The target is the anti-sigma regulatory factor from Methylopumilus.

Target sequence: MGLNNMNALKINLTKNISDLTILVTKLEQFFQENNTPSISMPMTLILEELYTNTITHGASDGRDVFIEINLGIDKDELIMTYKDNGIPFNVLELPEPDLNASIENREVGGLGVHYVKALTDSVEYEYVEKHNVLKMKKKLSG

Starting minibinder sequence: MSLLERVDSAIAFLKENGIPNEEVIKALEELREKAEKGEPTEEAKKKALKAVEKAAKKSGGDKRKQLLYIMVVLMILR

The two are predicted to dock like this:
């Protein structure tokens, strides 16, 4: 079933960093329209970190990289899909960070997938049709 | 996103995720008040960041809680 109403959003990004401004604006509008503005900033920060990882990591062989983000709300459940055509890499297999060091050194970036695990109810990864696909679900009952 | 909006998001985030801390909330509310009034915010921002970092350090046995406090630092520094 396609996403074809105001409860759905598709965002296409390239390696052009200015695309993040579009991402932020569209996410703020989406969550405002769905009466969940409080999760807009955490979800935006997560998606920015995933995007940054794709740009710095997934294009290391010189390929052009494209990112497609889909958000949808179905019966109070947020479903987010992050899809990129970068080098195959399952971000869920990243080791646990040293959070004490992150706090002490204020090295707060690079924690994207760990935020996903902390803030969503489920996350799945697959590599399909030459794309990394990360699917995240979060209950919105508050 | 303005500092006022980021502080509001941080307060809501802490409450929604069940990790309110009186010292952190108080510092964020002071920062919010100065931002809303157009007063200088640098001291209040530094105080709020130190409060969040202290709360994160005290949560050393709870990785999720530490990570959520680090998210608050990221929100404020944006």
């Amino acid at each position: 079933m396609g996403l074809n109403n105001m409860n759905a959003l598709k965002i296409n990004l390239t390696k052009n960093i200015s695309d993040l401004t579009i991402l932020v604006t569209k996410l703020e509008q989406f969550f405002q329209e769905n009466n969940t503005p409080s999760i807009s900033m955490p979800m935006t920060l997560i998606l920015e970190e995933l995007y940054t990882n794709t740009i710095t990591h997934g294009a290391s062989d010189g390929r052009d990289v494209f990112i497609e983000i889909n958000l949808g709300i179905d019966k109070d459940e947020l479903i987010m899909t992050y899809k990129d055509n970068g080098i195959p890499f399952n971000v869920l297999e990243l080791p646990e960070p040293d959070l004490n060091a992150s706090i002490e050194n204020r090295e707060v970036g690079g924690l994207g997938v760990h935020y996903v695990k902390a803030l969503t109810d489920s996350v799945e990864y697959e590599y399909v049709e030459k794309h990394n696909v990360l699917k995240m679900k979060k209950k919105l009952s508050g | 996103m303005s500092l006022l909006e980021r502080v509001d998001s941080a307060i809501a985030f802490l409450k929604e995720n069940g990790i309110p801390n009186e010292e952190v909330i108080k510092a964020l509310e002071e920062l919010r008040e100065k931002a809303e009034k157009g007063e200088p915010t640098e001291e209040a921002k530094k105080k709020a960041l130190k409060a969040v970092e202290k709360a994160a350090k005290k949560s050393g046995g709870d990785k999720r809680k530490q990570l959520l406090y680090i998210m608050v630092v990221l929100m404020i520094l944006r």

All structures and effects described here come from computation, and none has been measured in an experiment.

Swapping the binder's E to D at position 53, in helix 3, is predicted to impair binding. The glutamate lies against the target's I103 and forms a salt bridge with its R106. Aspartate keeps the charge and the I103 contact but loses the bridge, probably because it is one carbon shorter. The binder's Q66 also loses its hydrogen bond to target N100.

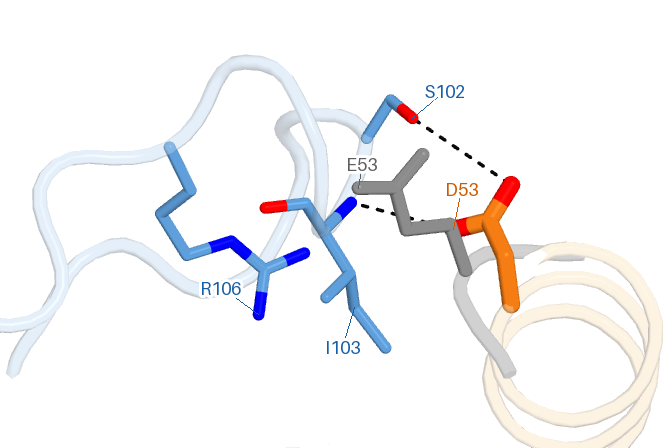
E to D at position 53, with the old side chain in gray, the new one in orange and target residues S102, I103 and R106 in blue. Only one of the repeated predictions is pictured each time, with dashes for its possible hydrogen bonds; the description keeps to bonds found in a majority of the models.

A mutant combining E to M at position 53 with L to Y at position 68, in helix 4, is also predicted to impair binding. Methionine still touches target I103 but has no charge to pair with R106. The tyrosine keeps the leucine's contact with target L119 and adds a hydrogen bond to the backbone of A118. The lost bridge may outweigh that gain, though neither swap is tested alone.

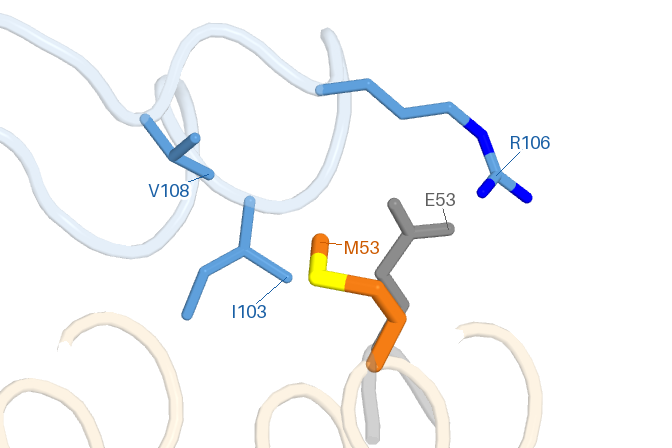
E to M at position 53, near target I103, R106 and V108.

With L to M at position 67 and L to W at position 74, both in helix 4, predicted binding is impaired. M67 retains the target's L99, H114 and Y115 and reaches L111 and A118 as well, while W74 meets target L45 and V108 just as leucine does. No contact is lost, so the contacts don't explain the result.

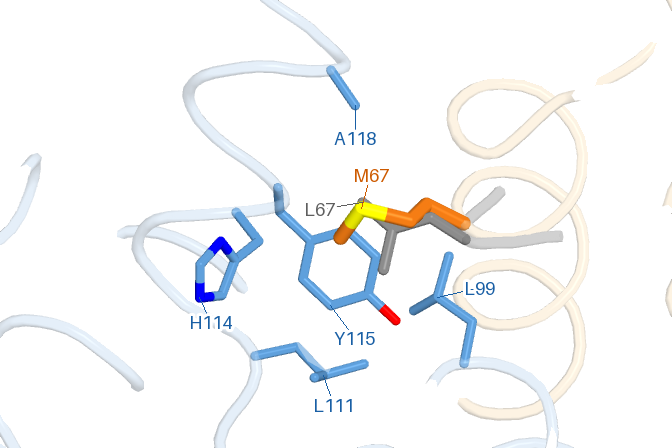
L to M at position 67, among target L99, L111, H114, Y115 and A118.

E to D at position 53, K to T at position 57 and L to F at position 68 together are predicted to impair binding. D53 trades the bridge to target R106 for hydrogen bonds to S102 and the backbone of I103. One turn along helix 3, T57 gives up the lysine's contact with target I103, while F68 adds target A118 to L119. The shorter helix 3 side chains may lose more than the new contacts supply.

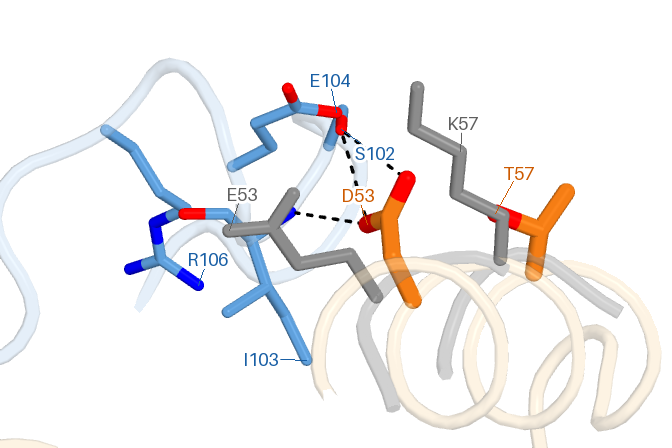
E to D at position 53 and K to T at position 57, beside target S102, I103, E104 and R106.

E to R at position 53, on its own, leaves predicted binding about the same. Reversing the charge removes the bridge to target R106, but the arginine hydrogen bonds to the backbone of target I103, and the binder's K57 pairs with target E104. These gains plausibly offset the loss, so the original bridge seems replaceable. The starting design remains the running best.

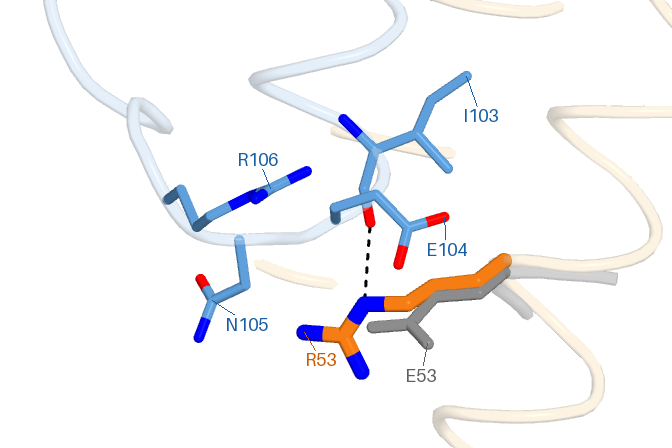
E to R at position 53, with target I103, E104, N105 and R106.

Swapping M to F at position 71, in the middle of helix 4, is predicted to improve binding. The methionine sits against the target's P42, L45 and Y115, and phenylalanine keeps these while extending to L119. The binder's I70 and L74 also gain contact with target Y115. A rigid, nonpolar ring probably fills this hydrophobic patch better than a flexible chain does. This mutant becomes the running best.

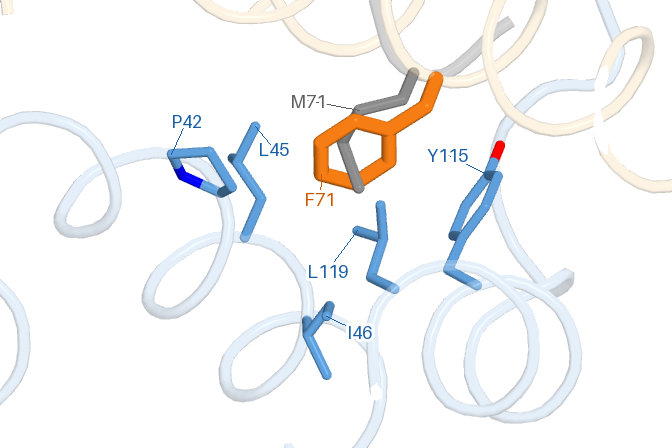
M to F at position 71, among target P42, L45, I46, Y115 and L119.

Pairing I to L at position 70 with F to V at position 71 is predicted to impair binding severely. Valine touches only target Y115, giving up P42, L45 and L119, while L70 loses target L99 but keeps the isoleucine's other partners. An underfilled hydrophobic patch at 71 is the likelier cause, although the swaps come together.

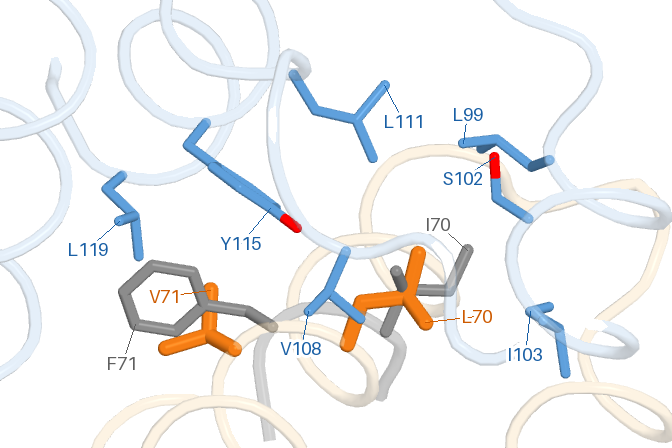
I to L at position 70 and F to V at position 71, with target residues including L99, I103, V108, Y115 and L119.

L to Y at position 68 plus F to Y at position 71 greatly impairs predicted binding. In the running best, L68 rests against target A118 and L119, next to the patch that F71 occupies. The mutant cannot be placed reliably on the target, so its contacts are unknown. Burying a hydroxyl at 71 without a hydrogen bond partner could be costly, but Y68 may contribute too.

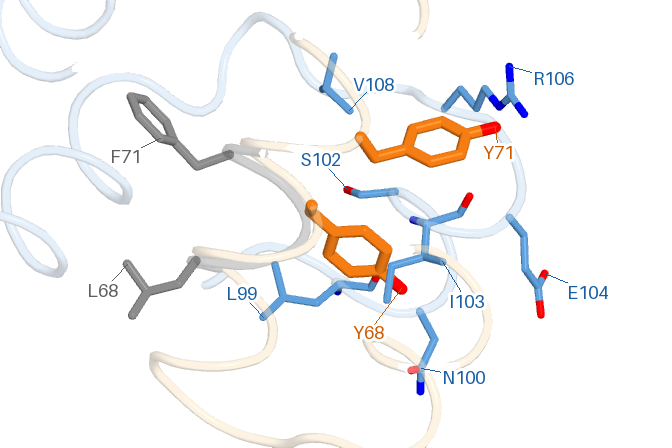
F to Y at position 71 and L to Y at position 68, overlaid on the earlier design's pose, with target residues including L99, I103, R106 and V108.

The single swap of R to E at position 64, in helix 4, is predicted to impair binding sharply. The arginine touches target A118 and hydrogen bonds to its backbone, whereas the glutamate mutant has no dependable binding arrangement. Arginine can donate a hydrogen bond to a backbone carbonyl and glutamate cannot, which may be the reason, along with the reversed charge.

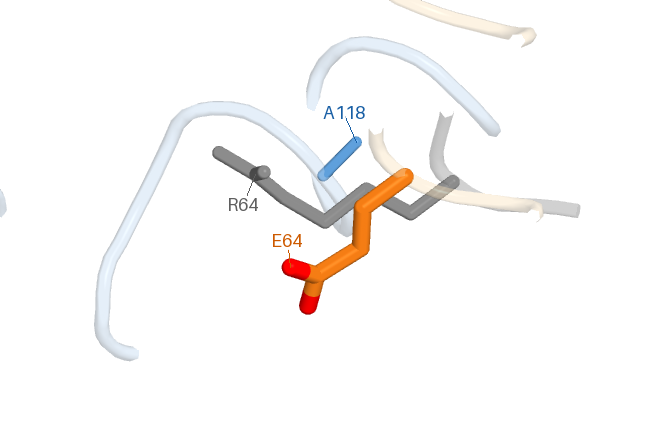
R to E at position 64, next to target A118.

For E to D at position 16, in helix 1, together with L to K at position 74, the prediction is improved binding. D16 preserves the hydrogen bond to target S38. K74 keeps the leucine's contacts with target L45, V108 and Y115 and adds a salt bridge to E49. Lysine seems to suit this spot because its carbon chain can lie along nonpolar residues while its tip reaches the acid, though its share of the gain is not isolated. Both swaps join F71 in the running best.

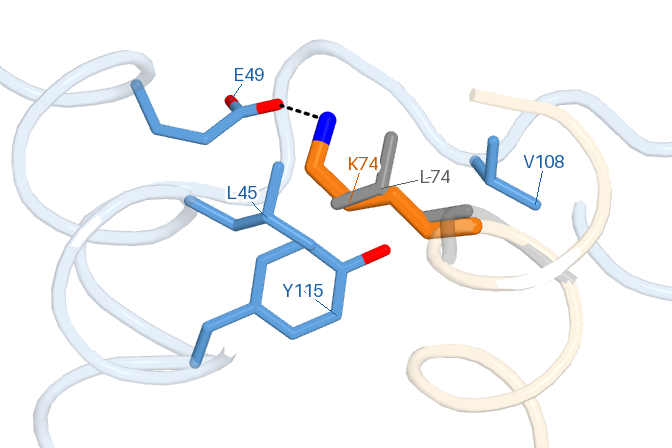
L to K at position 74, with target L45, E49, V108 and Y115.

A mutant with K to E at position 50, in helix 3, and L to F at position 68 is predicted to impair binding greatly. Neither residue at 50 makes lasting contact with the target, and F68 meets target A118 and L119 as leucine does. However, the binder's R64 and L67 no longer nestle against target A118. The ring may crowd its neighbours, but an effect of the charge reversal can't be excluded.

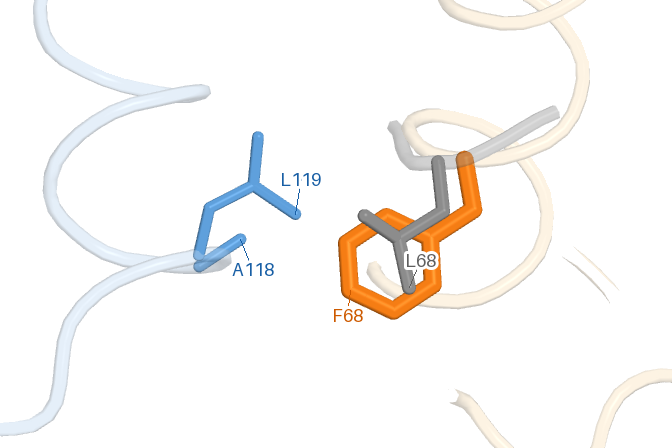
L to F at position 68, beside target A118 and L119.

Swapping S to M at position 9, in helix 1, and F to W at position 71 impairs predicted binding by a wide margin. Beforehand, S9 touches target M41, and F71 fits among target P42, L45, I46, Y115 and L119. Afterwards, the binder's placement is too uncertain to read. Both side chains grow, so overcrowding at either site is a reasonable guess.

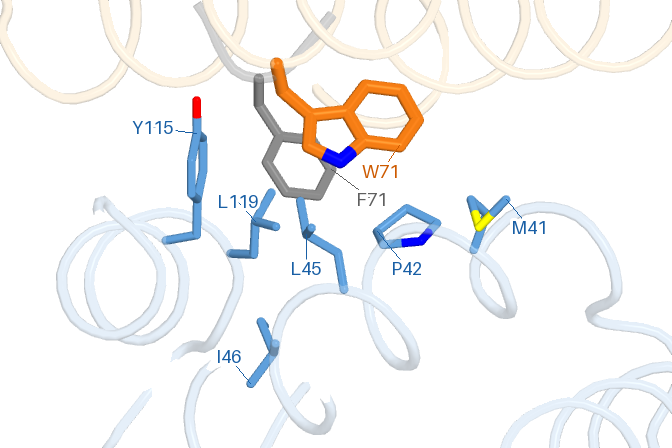
F to W at position 71, with target M41, P42, L45, I46, Y115 and L119.

Combining E to R at position 53, L to I at position 67 and I to L at position 70 is predicted to improve binding. R53 leaves target I103 and R106 to touch N105 and hydrogen bond to the backbone of S102. I67 keeps target L99, H114, Y115 and A118, while L70 stays on target I103 and exchanges L99 and V108 for S102 and L111.

Since R53 alone makes little difference in the starting design, the gain may come from reshaping the nonpolar face of helix 4, or from the swaps working together. All three are carried into the running best.

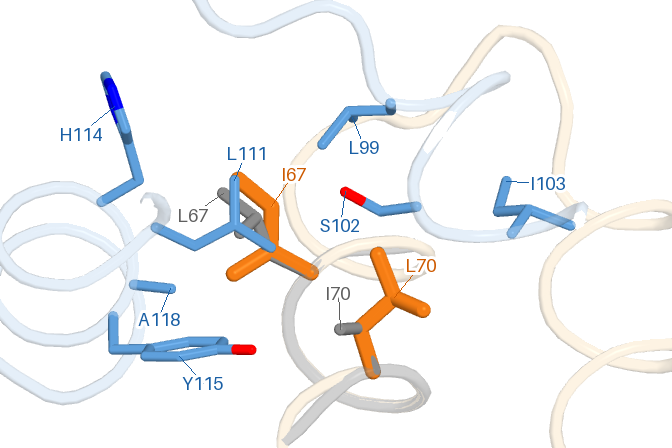
I to L at position 70 and L to I at position 67, with target L99, S102, I103, L111, H114, Y115 and A118.

L to V at position 68 is predicted to impair binding heavily. Leucine in this design lies against target A118, whereas the shorter valine only grazes L119, and the binder's R53 loses its hydrogen bond to target S102. Valine probably lacks the reach, and its branching close to the backbone is also less favorable in a helix.

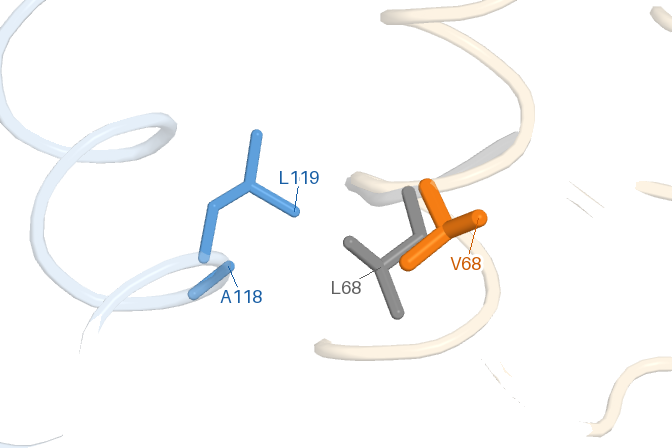
L to V at position 68, near target A118 and L119.

With K to D at position 63, in helix 4, and L to Q at position 70, binding is predicted to be impaired. D63 still touches target L99, but Q70 keeps only target L111 and loses S102 and I103. The hydrogen bond from binder R53 to target S102 disappears too. A polar amide is likely a poor partner for the target's I103, although the new charge at 63 could also matter.

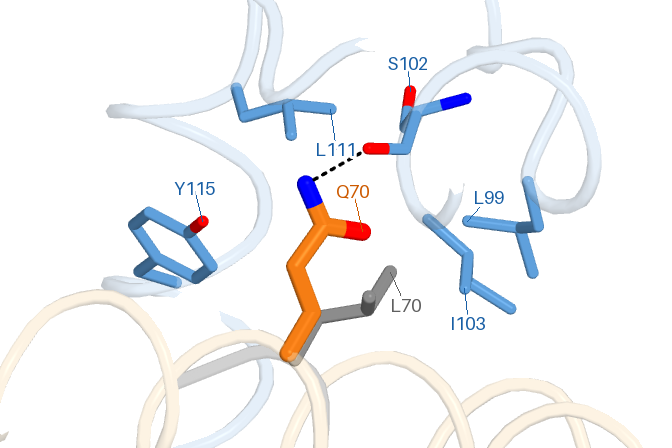
L to Q at position 70, among target L99, S102, I103, L111 and Y115.

The mutant with K to S at position 63, F to D at position 71 and M to Q at position 75 is predicted to impair binding drastically. In the running best, K63 touches target L99, F71 fills the hydrophobic patch, and M75 covers target M41, P42 and L45. No trustworthy complex emerges after the swaps. Turning a charge and an amide toward this nonpolar surface probably carries a steep cost, since both must shed water to bind.

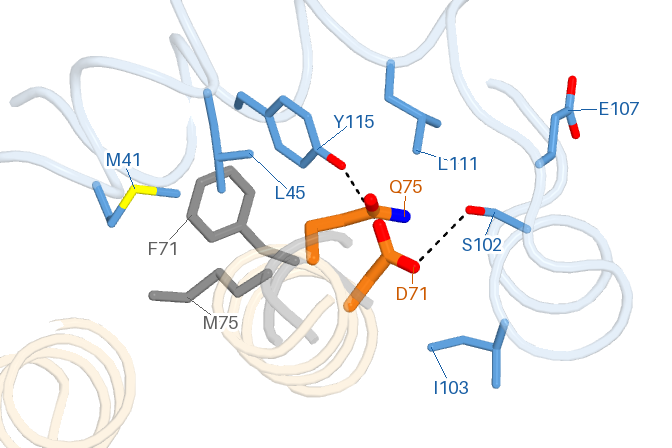
F to D at position 71 and M to Q at position 75, with target residues including M41, L45, L111 and Y115.

Swapping R to A at position 78, the binder's C terminus, is predicted to leave binding essentially unchanged. The arginine lies along target M41 and L45 and bridges to E48, while alanine merely brushes M41. The contacts don't explain why this costs so little, though a salt bridge at a mobile chain end may be worth less than it looks. The running best keeps R78.

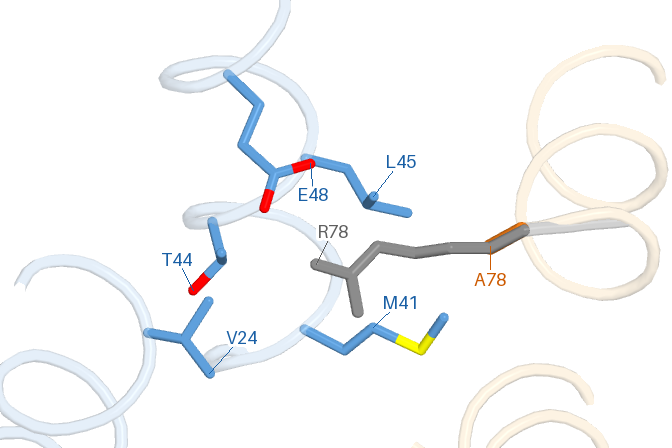
R to A at position 78, with target V24, M41, T44, L45 and E48.

The best design overall carries E to D at position 16, E to R at 53, L to I at 67, I to L at 70, M to F at 71 and L to K at 74. It is predicted to bind far better than the starting design, and its interface is modelled with confidence.

Final sequence: MSLLERVDSAIAFLKDNGIPNEEVIKALEELREKAEKGEPTEEAKKKALKAVRKAAKKSGGDKRKQILYLFVVKMILR

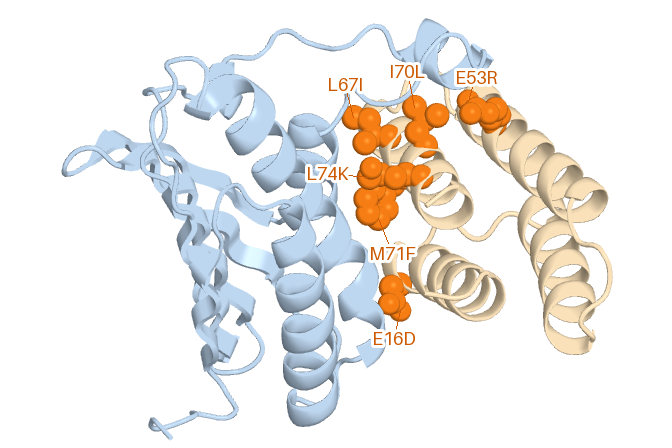
The whole final complex, with the target in pale blue, the binder in pale orange and the side chains that differ from the start as orange spheres.

The predictions favor a binder whose helix 4 carries the interface, with a closely fitted nonpolar face and polar contacts at its edges. At binder position 71 they favor phenylalanine, set among target P42, L45, I46, Y115 and L119. Around it they favor medium-sized nonpolar side chains: I67 toward target L99, H114 and Y115, L68 toward target A118, L70 toward target I103 and L111, and M75 toward target M41 and P42. At the edges, they favor arginine at 64 for the backbone of target A118 and, as part of a paired swap, lysine at 74 for target E49. There is more freedom at binder position 16, where either acid reaches target S38, at 53, where glutamate or arginine serves, and at 78, which tolerates alanine.

The clearest things to avoid in the binder, each predicted from a single swap, are glutamate at 64, valine at 68 and aspartate at 53. With less certainty, because the evidence comes from combined swaps, the predictions also disfavor aromatic rings at 68, polar side chains at 70 or 75, and replacing F71 with something smaller, bulkier or more polar.